Side-chain replacements in a minibinder for a Lotus japonicus MATH domain protein

Our target was a MATH domain-containing protein from Lotus japonicus.

The target sequence: MSFQMEDNSIHGWSVSQCTSKDFKAGVTCSVQRPNQLWHVTVKEFQCGDNVYCGVVLDVIQPATELQSFRTMVSLINKIDVNKTIRIDQFVKYAHGSVRFSVPRLLLLKDLLDPSSGFLMDDTIYFEASVPFVASPYHF

The starting minibinder: ELYNVLELNIELEDEEDYDKLVLESEATFYFGGNKIVIYIEIILEYDGDDWDIDVDARDKDGEELEVEVEKDGNEFEIEVNLDDVYKKQ

Predicted starting complex, target first:
Amino acid sequence: MSFQMEDNSIHGWSVSQCTSKDFKAGVTCSVQRPNQLWHVTVKEFQCGDNVYCGVVLDVIQPATELQSFRTMVSLINKIDVNKTIRIDQFVKYAHGSVRFSVPRLLLLKDLLDPSSGFLMDDTIYFEASVPFVASPYHF
Amino acid sequence: ELYNVLELNIELEDEEDYDKLVLESEATFYFGGNKIVIYIEIILEYDGDDWDIDVDARDKDGEELEVEVEKDGNEFEIEVNLDDVYKKQ
């Protein structure tokens, strides 16, 4: 027997009147799933003389059995969809809490540049998709 | 350092029921009109005294990526260097 489960819970959030200060502590979206708690944080990362915008994904999971999931985090470009920055991950693991980071997606100054397409009306937009993914054989 | 990395932090529980753990990840990054696909396999094995880790990271062509691993007790921090993948774009 095979079956397909799909949960297209898409969580958008934004930062209005956005400045570099909003990225110091970061902006976090939390998503609760039956067996997992997700935190998606967009924040600054310092590397030498440069300040980057990066993403931290925390997956808090009490189960010890192998679970698979697919997640997507997007930093939306409002004027050119091809410039939207997206991280799409398919992960299998058998153990508790895991953190994924991409600390240097783009320079923070480029994110905050009005001509970049990420900042529109002083607002930056993010999305996270946290679907429940069944085995590919069951699709 | 001025290169993109994928960082992964894994904390192991003090459970004795599991001597081997495998994490597999396929990560796809889209930015600047570029598409980057990375395949990661992490194998953790307990030998009775300590956990050992083996990490294999590859691009879409099967070429190995540079990996740095730091261990602190039951915690592992893995960094996968993406610079060579960017250069192939």
């Amino acid at each position: 027997m095979s079956f397909q489960m799909e949960d297209n819970s898409i969580h958008g959030w934004s930062v209005s009147q956005c400045t570099s200060k909003d990225f110091k502590a970061g902006v976090t979206c939390s998503v609760q799933r039956p067996n997992q708690l997700w935190h998606v944080t967009v924040k600054e990362f310092q590397c030498g003389d440069n300040v980057y915008c990066g993403v931290v994904l925390d997956v808090i999971q009490p189960a010890t059995e192998l679970q698979s999931f697919r997640t997507m985090v997007s930093l939306i470009n409002k004027i050119d969809v091809n410039k939207t920055i997206r991280i799409d991950q398919f992960v299998k693991y058998a153990h508790g809490s895991v953190r994924f980071s991409v600390p240097r997606l783009l320079l923070l100054k480029d994110l905050l540049d009005p001509s970049s397409g990420f900042l529109m009306d002083d607002t930056i937009y993010f999305e996270a998709s946290v679907p429940f993914v069944a085995s590919p054989y069951h699709f | 350092e001025l290169y993109n990395v994928l960082e992964l932090n894994i904390e192991l529980e003090d459970e004795e029921d599991y001597d081997k753990l495998v994490l597999e990840s396929e990560a796809t990054f889209y930015f600047g009109g570029n598409k980057i696909v990375i395949y990661i396999e992490i194998i953790l094995e307990y030998d009775g005294d300590d956990w050992d880790i083996d990490v294999d990271a590859r691009d879409k062509d099967g070429e190995e990526l540079e990996v740095e691993v730091e261990k602190d007790g039951n915690e592992f921090e893995i960094e996968v260097n993406l610079d060579d993948v960017y250069k192939k774009q």

Every structure and binding outcome here was predicted by computer, and none was measured in an experiment.

We begin with Tyr18→Arg/Glu26→Tyr, a mutant predicted to bind far less well than the starting design, our current lead. The binder's Tyr18 had sat in a loop with no steady target contact, while Glu26, on its second strand, had made a backbone hydrogen bond with the target's Phe90. The mutant gave no reliable bound structure, so we had no new contacts to read and could blame neither replacement individually.

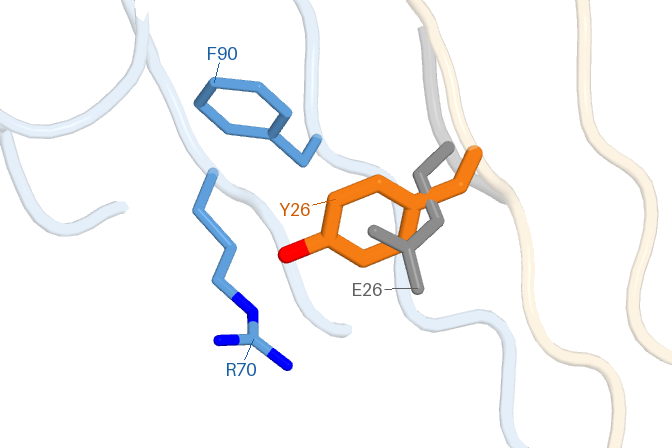
Glu26→Tyr near the target's Arg70 and Phe90, with the old side chain in gray, the new one in orange and target residues in blue. Throughout, dashed lines are the polar contacts of just the one model drawn; the text follows the consensus of the predictions, so the two can differ.

The Leu23→Trp replacement reduced predicted affinity. Leu23, on the second strand, had rested against the target's Val91 and Tyr93, and tryptophan kept both and also reached Val98. Elsewhere, the binder's Leu6 gained contact with the target's Phe100, but its Asn4, Val5 and Ala27 lost their hold on the target's Arg104, Pro103 and Gln89, respectively. The large ring may have been accommodated at the expense of the fit elsewhere.

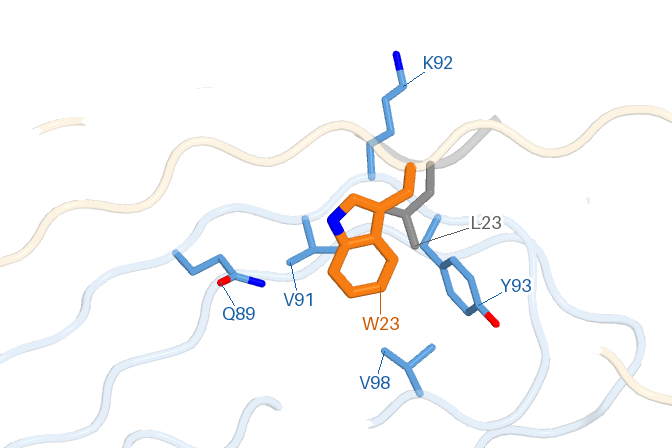
Leu23→Trp with the target's Gln89, Val91, Lys92, Tyr93 and Val98.

Following Glu11→Gln/Leu23→Lys, the modelled complex was less stable than the current lead's. Position 11, on the first strand, went from grazing the target's His95 and Ser97 to grazing Ala63, and the new lysine left Val91 and Tyr93 for His95. The binder shifted, its second strand taking new backbone partners and its first losing contacts with the target's Ser101 and Phe100. A charge on a hydrophobic patch was a plausible cause, though it was not tested alone.

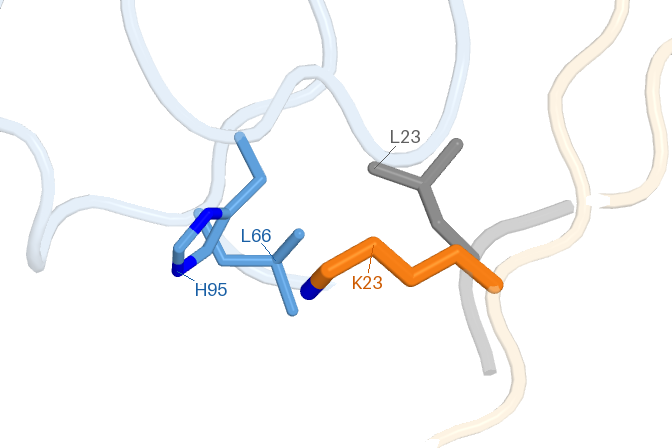
Leu23→Lys with the target's Leu66 and His95, the old binder laid onto the new pose.

Asn9→Asp likely made the binder neither tighter nor looser, by prediction. This first-strand residue kept its backbone hydrogen bond with the target's Arg99, and the aspartate now also lay against that arginine. We might have expected opposite charges to help, but no salt bridge appeared, and the replacement was not kept.

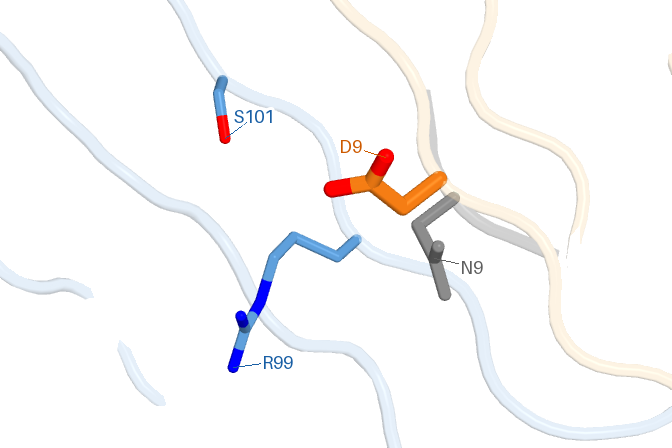
Asn9→Asp beside the target's Arg99 and Ser101.

Computed affinity after Glu24→Ile stood below that of the current lead. The second-strand backbone bond to the target's Lys92 survived, although the binder's Val5 lost the target's Pro103 and its Leu21 moved from His95 to Ala94. Isoleucine generally suits a strand, so the cost may have come from removing a negative charge beside that lysine.

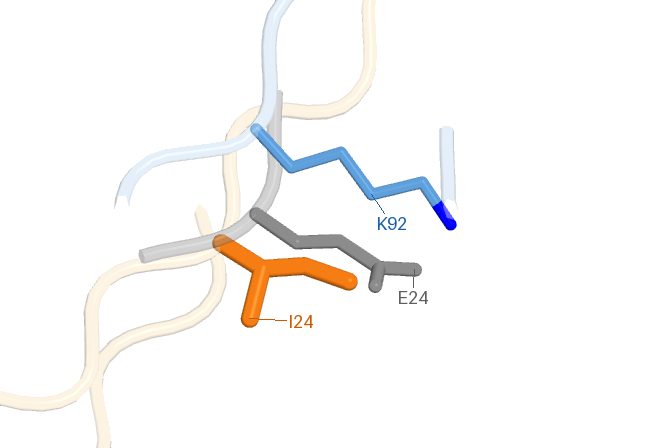
Glu24→Ile next to the target's Lys92.

Glu11→Leu/Tyr30→Lys disfavored binding in the prediction. Leucine at 11 only skimmed the target's Gly96 and Ser97. On the second strand, Tyr30 had both bonded through its backbone to the target's Arg86 and lain against it, and lysine kept only the bond. Trading an aromatic ring for a positive charge beside arginine could explain the loss, but the two replacements were not separated.

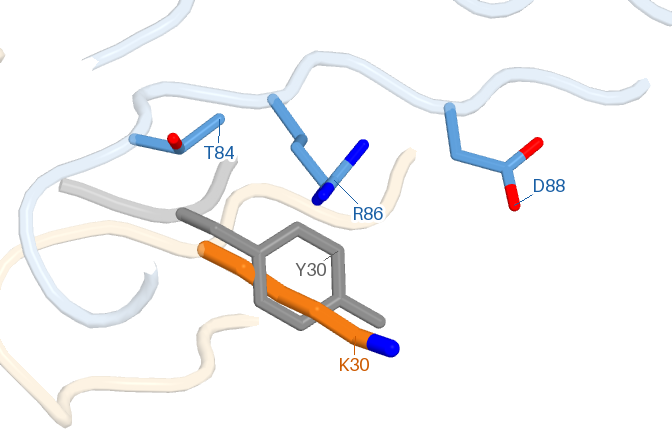
Tyr30→Lys with the target's Thr84, Arg86 and Asp88.

The mutant carrying Phe29→Tyr was predicted to underperform the current lead. Phe29, on the second strand, had touched both Ile87 and Val102 of the target, whereas tyrosine kept only Ile87. The difference was a single hydroxyl, which suggests that this hydrophobic spot had little room for a polar group.

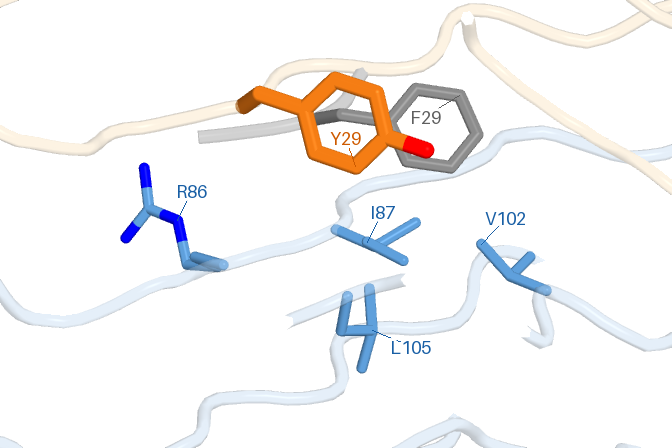
Phe29→Tyr among the target's Arg86, Ile87, Val102 and Leu105.

The Glu1→Gly/Ser25→Ala pair sharply reduced predicted affinity. Position 1 had no steady target contact either way. Ser25, on the second strand, had lightly touched the target's Gln89, Phe90, Val91 and Phe100, and alanine brushed only Phe90 and Val91. The binder's Val5 and Ala27 also lost their packing. The serine hydroxyl may have mattered more than its faint contacts implied, but this mutant alone could not tell us.

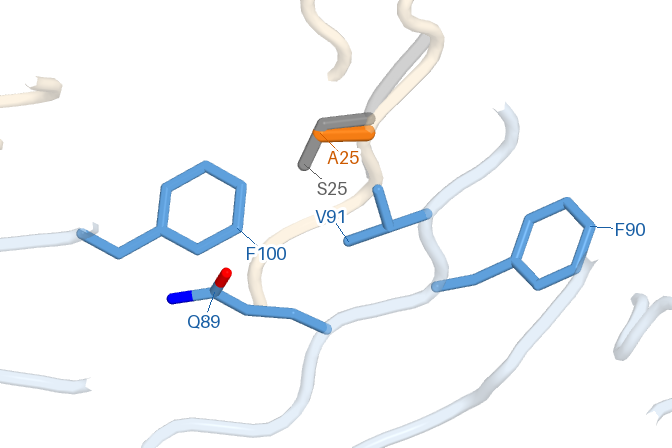
Ser25→Ala with the target's Gln89, Phe90, Val91 and Phe100.

Following Glu24→Lys, the complex was predicted to be less stable. As with isoleucine, the backbone bond to the target's Lys92 held and the binder's Val5 came away from Pro103. A neutral and a positive side chain had now both fared worse than glutamate, consistent with a preference for an acid beside Lys92.

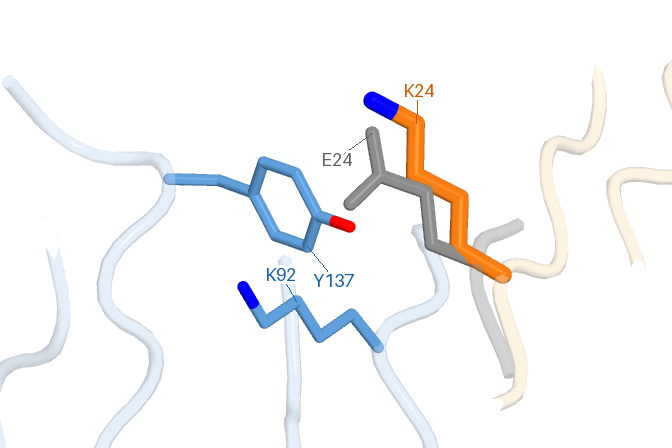
Glu24→Lys near the target's Lys92 and Tyr137.

Ser25→Phe/Glu26→Val likely made a far looser binder, according to the prediction. No dependable bound structure emerged to replace the light contacts of Ser25 or the backbone bond from Glu26 to the target's Phe90. Phenylalanine may have been too bulky for the serine's place, but Glu26 had also been replaced in the earlier mutant that lost its pose, so either could have been responsible.

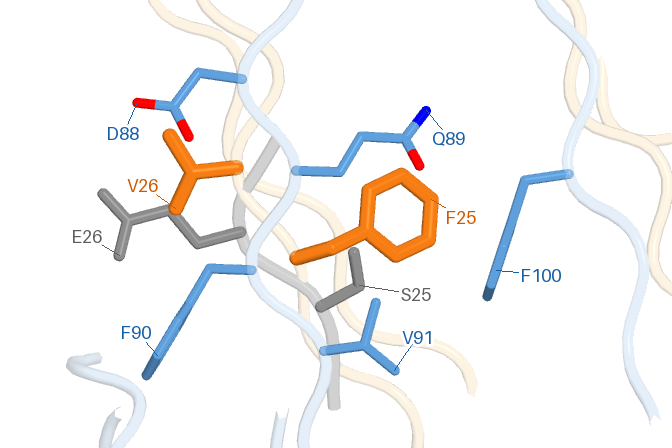
Ser25→Phe/Glu26→Val with the target's Asp88, Gln89, Phe90, Val91 and Phe100.

Predicted affinity after Leu6→Ala fell below that of the current lead. Leu6, on the first strand, had made glancing contact with the target's Gln89, Ser101 and Val102, and alanine reached only Ser101. Perhaps the leucine filled space at the interface or supported the binder's own fold; such faint contacts did not settle it.

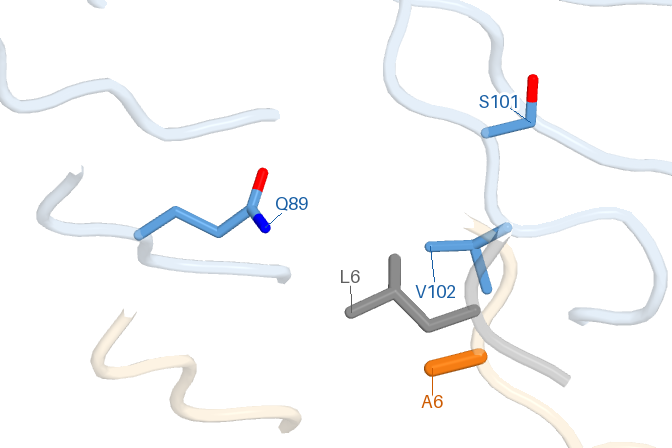
Leu6→Ala with the target's Gln89, Ser101 and Val102.

Glu1→Gly on its own had a neutral influence on predicted binding and was not kept. The previously free terminal residue now just brushed the target's Leu106. That pointed to Ser25→Ala as the likely source of the earlier large loss. The hydrogen bond from the binder's Asn4 to the backbone of the target's Arg104 vanished here, as in many weaker mutants, so its loss probably explained little.

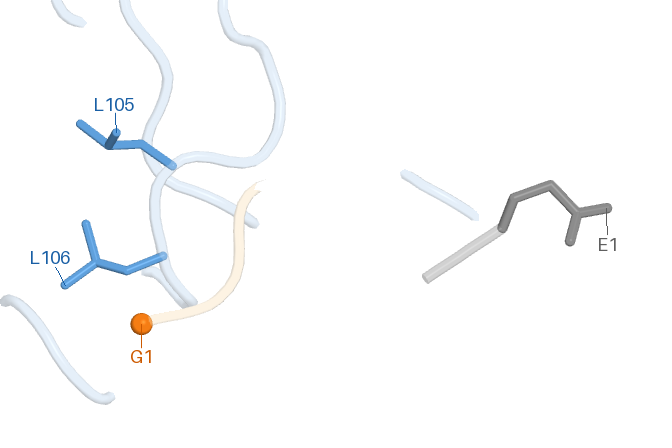
Glu1→Gly with the target's Leu105 and Leu106, the old binder laid onto the new pose.

The mutant carrying Leu2→Phe/Ala27→Val outperformed the current lead in predicted binding and took its place. In the N-terminal loop, Leu2 had lain against the target's Tyr52, whereas phenylalanine only grazed Arg104 and Leu105, and the binder's Tyr3 gained packing with Ile85 and Leu105. On the second strand, valine kept alanine's contact with the target's Gln89 while adding a branched side chain well suited to strands. Either change, or both, could have brought the gain.

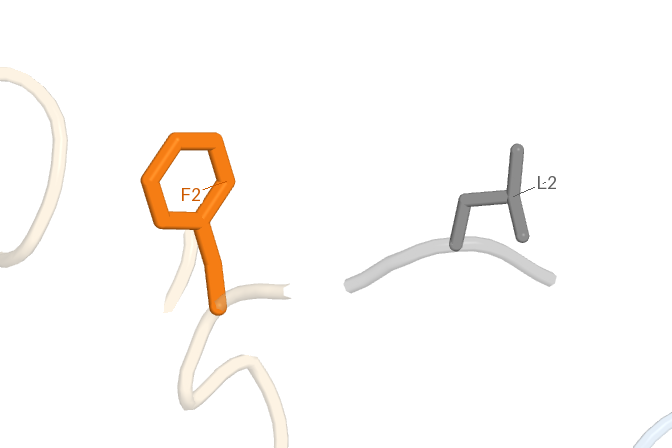
Leu2→Phe with the old binder laid onto the new pose and no target residue close enough to be drawn.

The Val27→Ile replacement was neutral with respect to predicted affinity. Both side chains rested on the target's Gln89, and the extra carbon found no new partner. Either branched residue appeared to serve, and valine stayed.

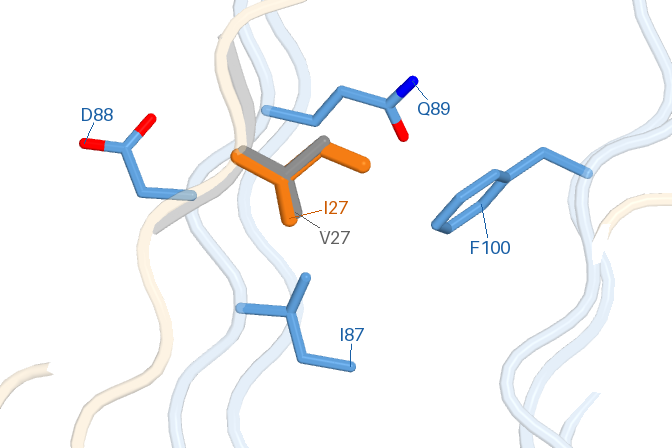
Val27→Ile with the target's Ile87, Asp88, Gln89 and Phe100.

Following Glu7→Ser, the modelled complex was about equally stable. Glu7, on the first strand, had packed against the target's Ser101 and Pro103, and serine gave up that packing while keeping the backbone hydrogen bond with Ser101. The backbone therefore seemed to be what counted here. The current lead kept its glutamate.

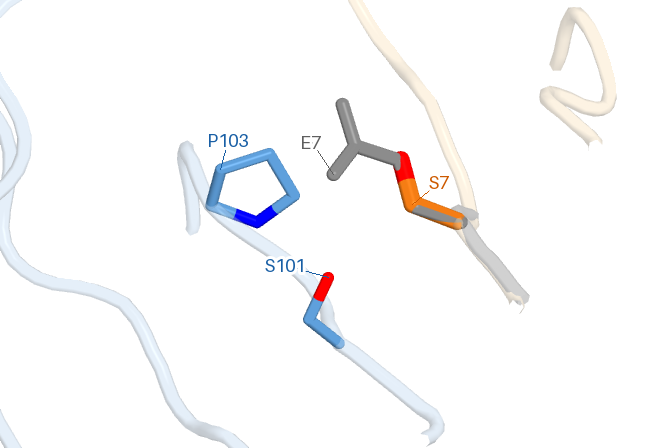
Glu7→Ser beside the target's Ser101 and Pro103.

Leu21→Asn likely made a tighter binder, by prediction, and this mutant became the current lead. Leucine, on the second strand, had simply leaned on the target's His95. Asparagine kept that contact and added a hydrogen bond to the histidine's backbone, something leucine's side chain cannot do. The binder's Glu11 also gained a backbone bond with the target's Ser97, although Tyr3 and Glu7 lost some packing. Securing both strands around this target loop probably outweighed those losses.

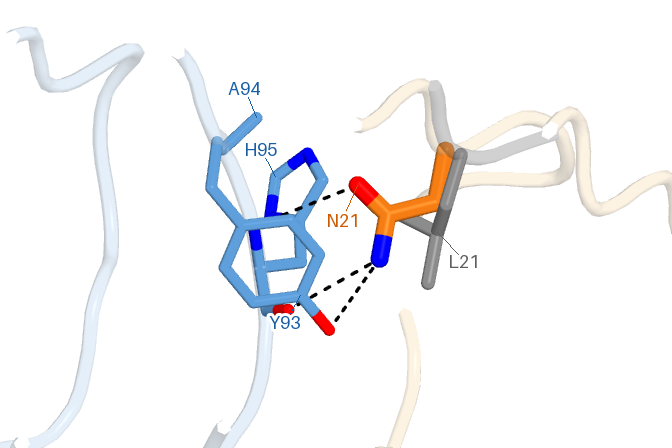
Leu21→Asn with the target's Tyr93, Ala94 and His95.

Computed affinity after Leu8→Ile stood above that of the current lead, and the replacement was carried forward. Both residues packed from the first strand against the target's Phe100, so the contacts did not explain the gain. Isoleucine branches close to the backbone, which may have steadied the strand or fitted the ring better.

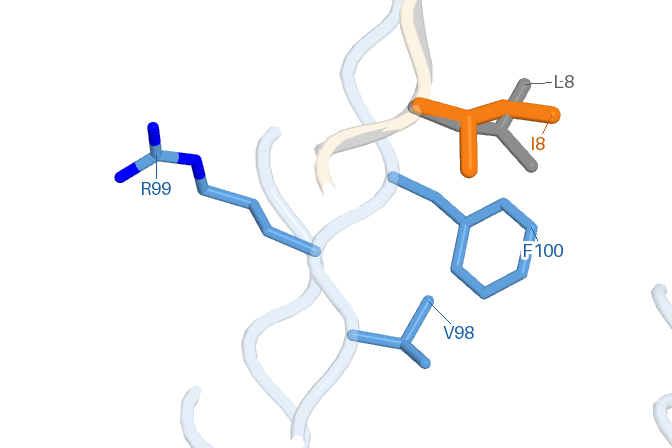
Leu8→Ile with the target's Val98, Arg99 and Phe100.

Phe31→Leu had a neutral influence on predicted binding and was not kept. In the current lead, this second-strand phenylalanine only skimmed the target's Asn82, Thr84 and Ile85, whereas leucine settled against Ile85. The position apparently did not require an aromatic ring.

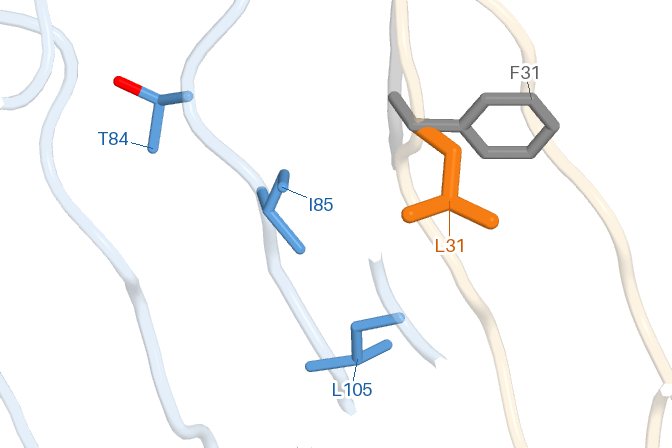
Phe31→Leu near the target's Thr84, Ile85 and Leu105.

The best design overall thus carried Leu2→Phe/Leu8→Ile/Leu21→Asn/Ala27→Val. It was predicted to bind far better than the starting design, with a confidently modelled interface.

Its sequence: EFYNVLEINIELEDEEDYDKNVLESEVTFYFGGNKIVIYIEIILEYDGDDWDIDVDARDKDGEELEVEVEKDGNEFEIEVNLDDVYKKQ

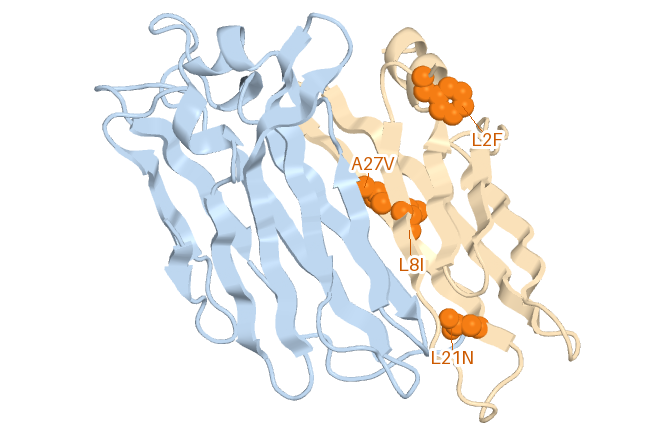
The whole final complex, with the target in pale blue, the binder in pale orange and the side chains that differ from the start as orange spheres.

So what did this target want? The predictions favored two binder strands, each paired backbone to backbone with a target strand. In the final model, binder positions 7, 9 and 11 bonded with the target's Ser101, Arg99 and Ser97, and positions 24, 26, 28 and 30 with Lys92, Phe90, Asp88 and Arg86. At the margins, the binder's Phe2 and Tyr3 held the target's Arg104, and its Gly32 and Gly33 held Asn82.

Among hydrophobic side chains, the predictions favored isoleucine at binder position 8 against the target's Phe100, leucine at 23 against Val91, Tyr93 and Val98, and phenylalanine at 29 against Ile87 and Val102. Valine or isoleucine served at 27, and positions 7, 9 and 31 tolerated the alternatives tried. Among polar side chains, they favored the binder's Asn21 for the backbone of the target's His95, its Glu24, which in the final model formed a salt bridge with Lys92, and probably its Ser25, which there hydrogen-bonded to Gln89 and the backbone of Phe90.

The predictions argued against tryptophan at binder position 23, a hydroxyl on the ring at 29, trimming Leu6 to alanine and removing the acid at 24. With less certainty, because these changes came in pairs, they also argued against lysine at 23 or 30 and against replacing Ser25 or Glu26.